The target is TsaE, a tRNA threonylcarbamoyladenosine biosynthesis protein from unclassified Candidatus Dependentiae.

Target sequence: MKIFFELKDLDKIIKEYILPFMNKKKIFLFKGALGVGKTTLIKQIMKNCGIKELITSPTFNYVNNYKSEKNVDFYHFDLYRLDSQDSFLNLGFDEYLYKKNSYSFIEWPDVIHNITNNIELRDEICFLELSFIDNNFEKRMLVIS

Starting minibinder: GRPTKAEVDRLFNEGMDELERMSQDPEVQRQLEIQRERWRSALERIEDPDEALRIAERLIQLIRDDMR

Modelled complex:
């Protein structure tokens, strides 16, 4: 599914095309060029889900945990600095992906490709690719699969 | 006062230089150079310097957010 929009309409796109998927999908994988707005998109999704605390990028622990007013867990992963899939497993991060009543938003997911292709998780995964259009700062394409 | 196009270009390049200092990873450096070239041309085509400045500042922040 391809969605063409401008950044000013980001909240509308989240409500119309992302939040409805959260009934079926629990793990959201984000791709896109540097500066396209992946982290901004994740922050805005979590705000739409009722996260009221300050949302910051993960640092030394690779994941930040949040909890909504409805007691739903939200995990924001940034795997940029993660050196291997074995490191992901050794830190116990795969357990987050299986936790009930939770959502995982994962930036730089390629390092754990084999984990996310596992048949036990595959049906719960939504892939999001955010792209610039025509070198126009406001224009975006979002591909959801 | 209002910025000139030359001032917007300078501030954009200064912002990109700051981002380059935040990371020594060669792949991040390559991606930053790709975005610098892409957006230098796009910002030059914006006729209103106030709009160009606003966009330059927003772009730098979006890149910073993506870099950590």
């Amino acid at each position: 599914m391809k969605i063409f929009f401008e950044l000013k309409d980001l909240d509308k796109i989240i409500k119309e095309y992302i939040l409805p998927f959260m009934n079926k999908k629990k793990i959201f994988l984000f791709k896109g060029a540097l500066g396209v707005g992946k982290t901004t998109l994740i922050k805005q999704i979590m705000k739409n889900c009722g996260i009221k605390e300050l949302i910051t990028s993960p640092t030394f622990n690779y994941v930040n945990n949040y909890k909504s007013e409805k007691n739903v867990d939200f995990y924001h992963f940034d795997l940029y600095r993660l050196d291997s899939q074995d490191s992901f497993l050794n830190l116990g991060f795969d357990e987050y992906l299986y936790k009930k009543n939770s959502y995982s938003f994962i930036e730089w997911p390629d390092v754990i490709h084999n984990i996310t292709n596992n048949i036990e998780l595959r049906d719960e995964i939504c892939f999001l690719e955010l792209s610039f259009i025509d070198n126009n700062f406001e224009k975006r394409m979002l591909v959801i699969s | 006062g209002r910025p000139t196009k030359a001032e917007v270009d300078r501030l954009f390049n200064e912002g990109m230089d700051e981002l380059e200092r935040m990371s020594q990873d060669p792949e991040v450096q390559r991606q930053l150079e790709i975005q610098r070239e892409r957006w230098r041309s796009a910002l030059e085509r914006i006729e209103d310097p106030d709009e160009a400045l606003r966009i330059a500042e927003r772009l730098i922040q979006l890149i910073r957010d993506d870099m950590r």

All structures and binding effects here are computed, and only experiments could confirm them.

What happens when the binder's Leu32 changes to Tyr and Asp65 to Glu?

Prediction: The pair is strongly disfavored by the calculation. Originally Leu32, in helix 2, rests against the target's Leu34, while Asp65, in helix 3, meets the target's Thr39. With both side chains enlarged, the binder cannot be placed reliably, and neither replacement can be singled out. The starting design remains the running best.

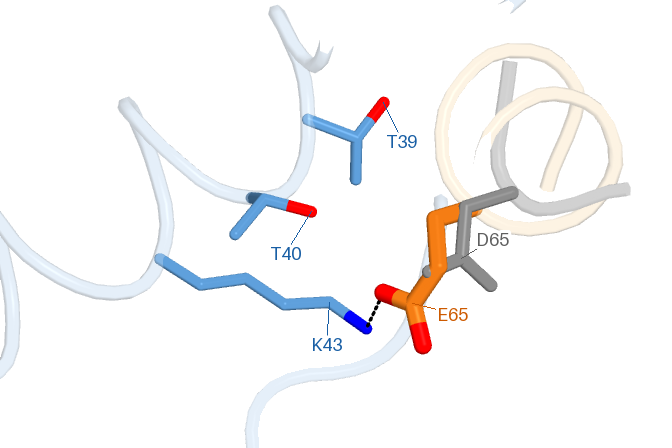
Asp65 to Glu near the target's Thr39, Thr40 and Lys43, with the old side chain gray, the new one orange and target residues blue. In every panel, a dashed line is a polar contact in that particular model; the text counts only contacts that most of the models share.

How does the binder fare with Leu62 to Phe, in helix 3?

Prediction: This replacement is advantageous and enters the running best. Leucine touches the target's Gly35 and Phe137; phenylalanine keeps both and adds Leu7 and Gly37. Glycines leave the backbone exposed, and a broad, flat ring probably covers that surface more fully.

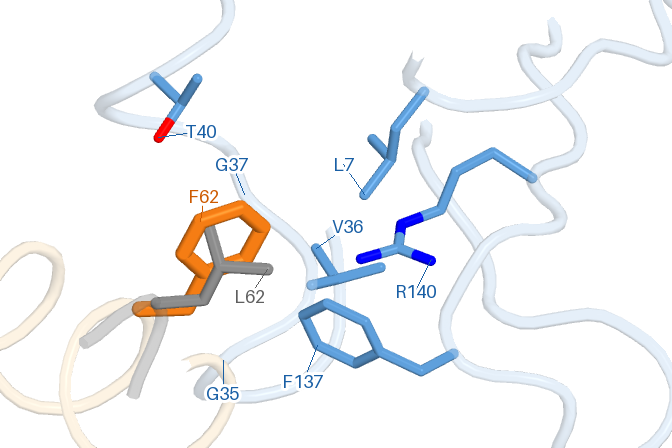
Leu62 to Phe beside the target's Leu7, Gly35, Gly37 and Phe137.

What about Gln35 to Leu with Ala42 to His, both in the binder's helix 2?

Prediction: The calculation favors the pair, and both carry forward. Gln35 meets only the target's Leu34, whereas leucine also reaches Phe132 and Phe137, a nonpolar setting that should suit it. Ala42 only grazes the target's Asn135, but histidine lies along Asn135, Asn136 and Phe137, hydrogen bonding to Asn136 and the Phe137 backbone. Either replacement, or both, could account for the gain.

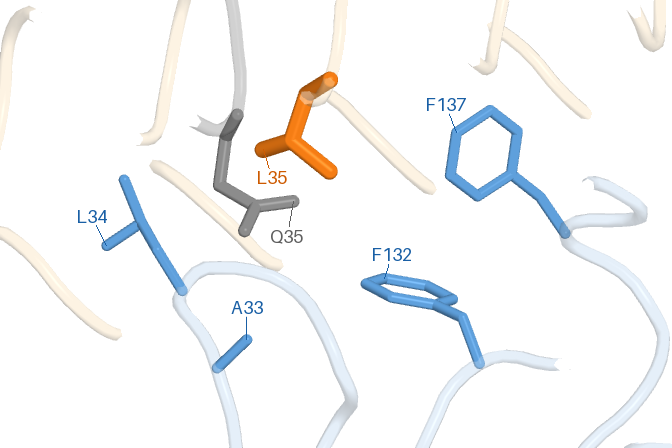
Gln35 to Leu among the target's Leu34, Phe132 and Phe137.

What follows from Phe62 to Glu together with Asp66 to Glu in the binder?

Prediction: The combination is damaging and is dropped. Glu62 loses the target's Leu7 and only brushes Gly35, Gly37 and Thr40, where the ring sat snugly. Glu66 keeps aspartate's salt bridge to the target's Lys38 and its hydrogen bond to the Gly35 backbone. Losing the ring seems the likelier cause, though this trial does not separate the two.

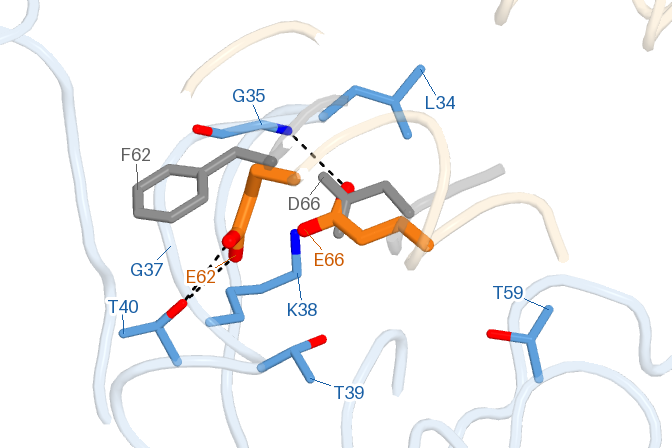
Phe62 to Glu and Asp66 to Glu near the target's Gly35, Gly37, Lys38 and Thr40.

Does it matter if the binder's Leu59 goes to Met and Arg68 to Asp?

Prediction: The pair is tolerated, with no clear gain, so the running best stands. Met59, in helix 3, retains leucine's contacts with the target's Phe132 and Phe137 and adds Gly35. At the binder's tail, Asp68 gives up a backbone hydrogen bond to the target's Arg81. These effects may be small or may cancel.

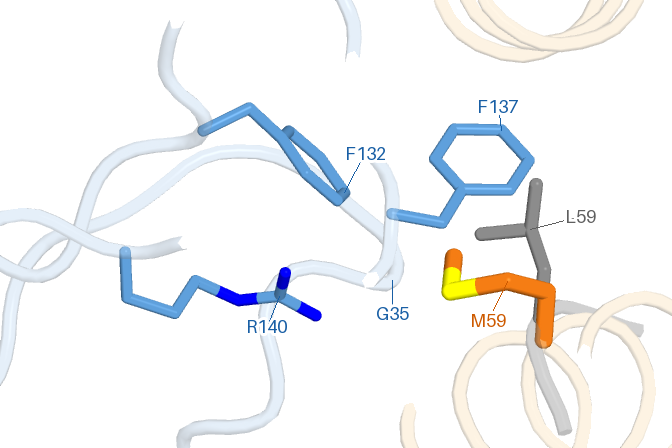
Leu59 to Met beside the target's Gly35, Phe132 and Phe137.

What does Leu35 to Met do on the binder's helix 2?

Prediction: It is disfavored, and leucine stays. Methionine still meets the target's Phe132 and Phe137 but lets go of Leu34. Both side chains are nonpolar, so shape probably matters: branched leucine seems better able to span all three partners.

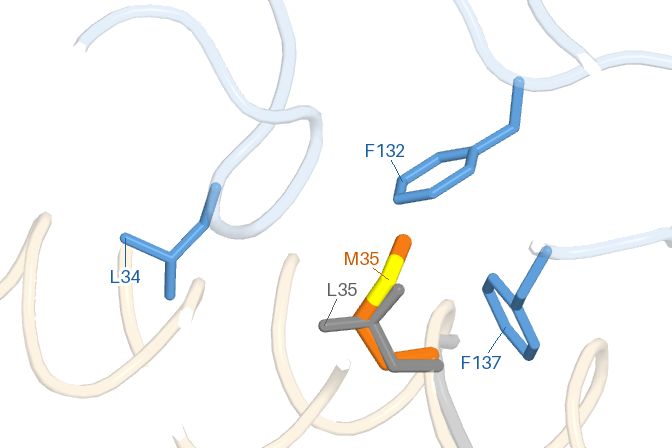
Leu35 to Met among the target's Leu34, Phe132 and Phe137.

How do the binder's His42 to Ile and Asp66 to Glu work together?

Prediction: They are severely damaging, leaving no dependable model of the complex, and neither is kept. Isoleucine's side chain cannot make the hydrogen bonds that histidine offers the target's Asn136 and Phe137 backbone, while glutamate preserves the charge that pairs with Lys38. Chemistry thus points toward position 42, although the cause is not isolated.

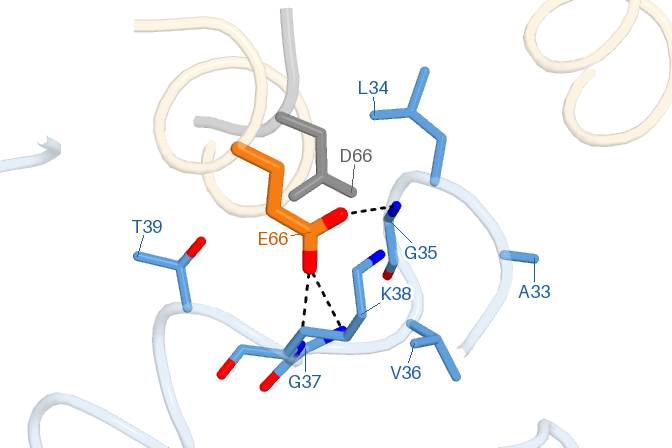
Asp66 to Glu by the target's Gly35 and Lys38.

What is the effect of Arg38 to Leu, in the binder's helix 2?

Prediction: The calculation disfavors it, so it is set aside. Leucine touches the target's Asn135 and Phe137, just as arginine does. Elsewhere, the binder's Arg58 loses the target's Leu7, and its Leu59 loses Phe132. The local contacts explain little, though a shorter, branched side chain may fit less comfortably.

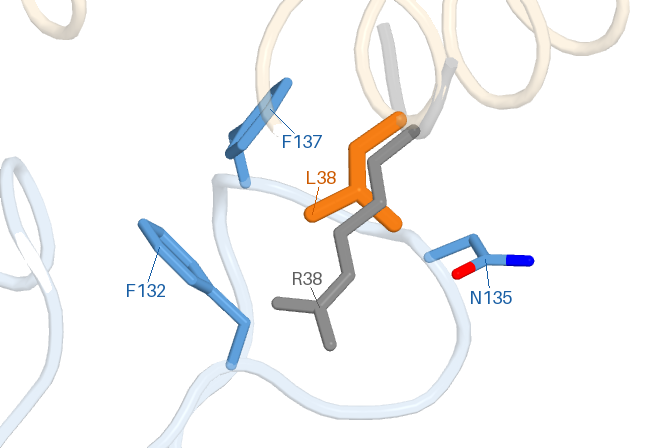
Arg38 to Leu near the target's Phe132, Asn135 and Phe137.

And the binder's Arg38 to Met?

Prediction: This one is advantageous and joins the running best. Methionine keeps the target's Asn135 and Phe137 and also reaches Phe132, which leucine missed. Flexible and unbranched like arginine, but uncharged, it plausibly settles more easily against the aromatic rings.

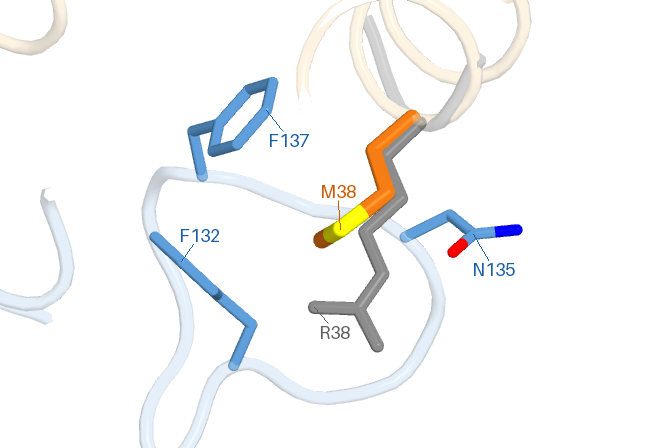
Arg38 to Met near the target's Phe132, Asn135 and Phe137.

What does the binder's Asp66 to Glu do on its own?

Prediction: It is tolerated but brings no clear benefit, and is not adopted here. Glutamate keeps the salt bridge to the target's Lys38 and extends the backbone hydrogen bonding from Gly35 to Gly37 and Lys38. Contacts with the target's Leu34 fade, perhaps offsetting that. The neutral result suggests that the accompanying replacements at 62 and 42 drove the earlier losses.

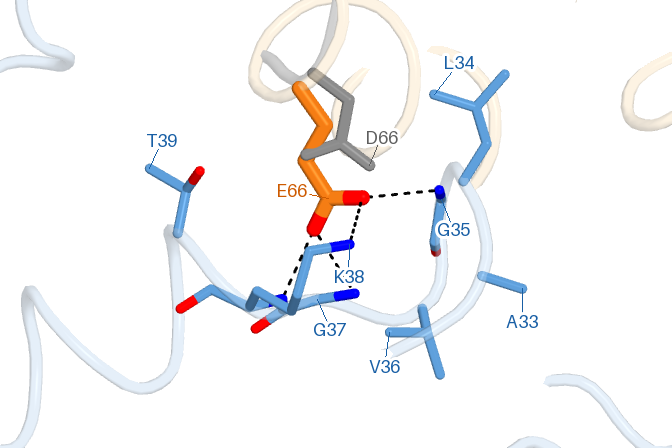
Asp66 to Glu by the target's Gly35, Gly37 and Lys38.

Where do Leu35 to Asn and Phe62 to Leu leave the binder?

Prediction: The pair is heavily disfavored and is discarded, with no trustworthy binding arrangement emerging. Asparagine puts a polar group where leucine met the target's Leu34, Phe132 and Phe137. Leu62 removes the ring covering the target's Leu7 and Gly35 to Gly37. Both patches probably suffer, in unknown shares.

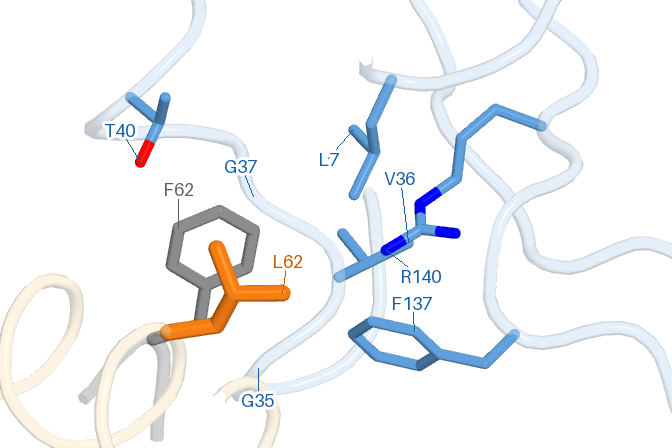
Phe62 to Leu beside the target's Leu7, Gly35, Val36 and Gly37.

How does the binder respond to His42 to Glu?

Prediction: The replacement is damaging, so histidine remains. Glutamate still touches the target's Phe137 but loses Asn136 and the hydrogen bond to the Phe137 backbone. Histidine's ring can both pack and donate a hydrogen bond, a combination this loop appears to reward and a carboxylate cannot supply.

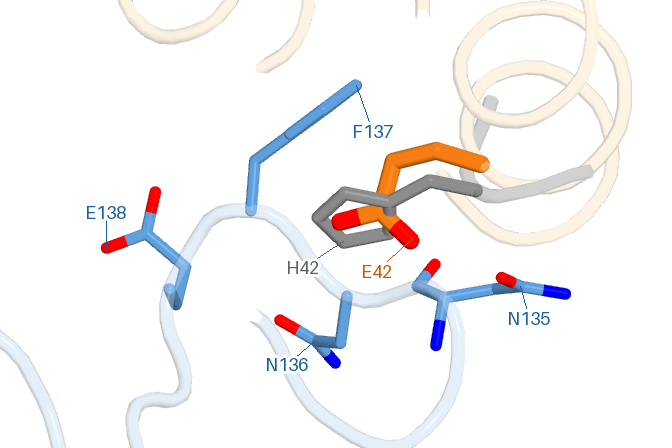
His42 to Glu beside the target's Asn136 and Phe137.

What comes of Leu59 to Ala, in the binder's helix 3?

Prediction: It is favored by the calculation and becomes part of the running best. Alanine keeps the target's Phe137 and gives up Gly35, while the binder's Asp25 gains a hydrogen bond to the target's Tyr80. The contacts do not readily explain the gain. A small side chain may give its neighbors room to settle.

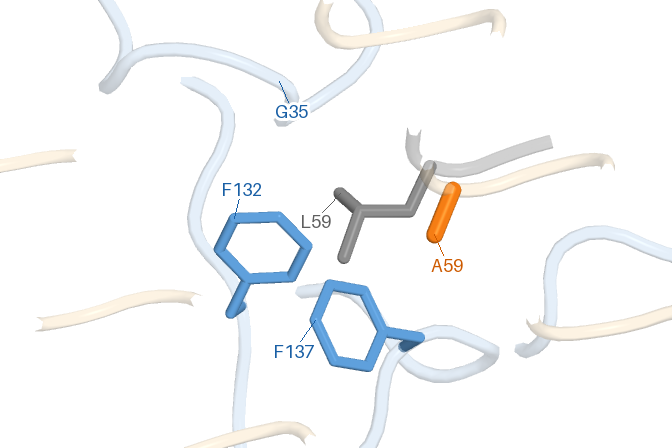
Leu59 to Ala near the target's Gly35, Phe132 and Phe137.

What if the binder's Met38 and Arg45 both change to Tyr?

Prediction: The double replacement is highly damaging and goes no further. Tyr38 touches the same target residues as methionine: Phe132, Asn135 and Phe137. Tyr45, also in helix 2, finds no lasting partner, whereas arginine hydrogen bonds to the backbone of the target's Asp134 and Asn135. Those lost bonds are a plausible cause, but the bulkier ring at 38 may contribute.

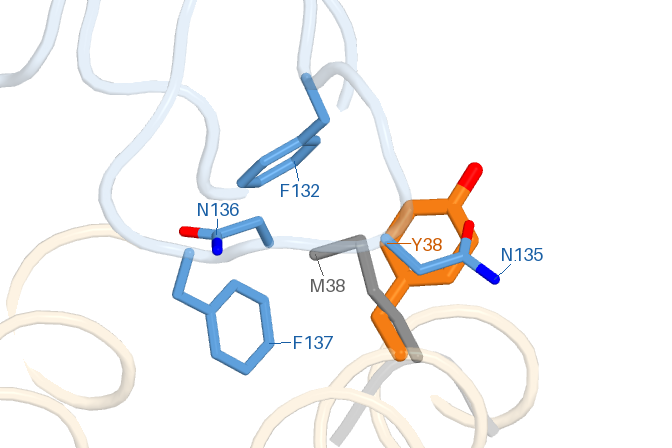
Met38 to Tyr near the target's Phe132, Asn135 and Phe137.

How does Ile63 to His play out in the binder's helix 3?

Prediction: It is strongly disfavored, and isoleucine is retained. Histidine keeps the contacts with the target's Leu34 and Gly35 and even adds a hydrogen bond to the Leu34 backbone, but the binder's Leu35 loses touch with Leu34. A polar ring may disturb this nonpolar cluster by more than the new bond repays.

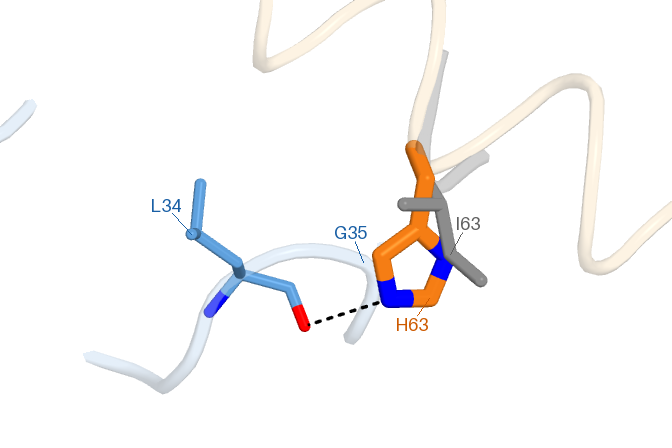
Ile63 to His against the target's Leu34 and Gly35.

What does Asp66 to Glu do now that the binder carries Ala59?

Prediction: Here it is advantageous and is kept. Aspartate hydrogen bonds to the target backbone only at Gly35, whereas glutamate engages it from Gly35 through Thr39. The salt bridge to Lys38 persists, as does the nearby like charge of the target's Glu107. The extra methylene probably lets the carboxylate nest among the loop's backbone NH groups. Since the same replacement was neutral with Leu59, its benefit seems to depend on that neighbor.

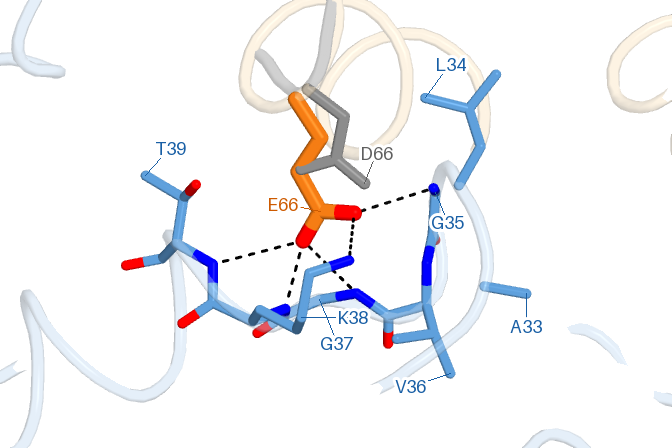
Asp66 to Glu along the target's Gly35, Val36, Gly37, Lys38 and Thr39.

The overall best design carries Leu35, Met38, His42, Ala59, Phe62 and Glu66. It is predicted to bind far better than the start, with a confidently modelled interface.

Final minibinder: GRPTKAEVDRLFNEGMDELERMSQDPEVQRQLEILREMWRSHLERIEDPDEALRIAERAIQFIRDEMR

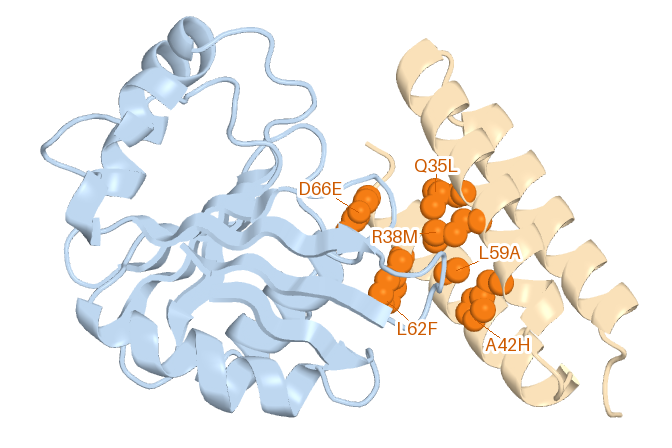
The final complex, with the target pale blue, the binder pale orange and side chains that differ from the start as orange spheres.

The predictions favor a binder that covers the target's Leu34, Phe132 and Phe137 with well-fitted nonpolar side chains: leucine at binder position 35, flexible methionine at 38 and isoleucine at 63, with a small alanine at 59. Along the target's loop from Asp134 to Phe137, they favor histidine at 42 and probably arginine at 45, both hydrogen bonding to backbone. The target's glycine-rich stretch from Gly35 to Thr39 is best met by phenylalanine at 62 and an acid at 66, preferably glutamate when 59 is alanine.

The calculations argue against methionine at 35, leucine at 38, glutamate at 42 and histidine at 63. Combinations that remove the ring at 62 or the hydrogen bond donors at 42 or 45 also fare poorly, as does Tyr32 paired with Glu65.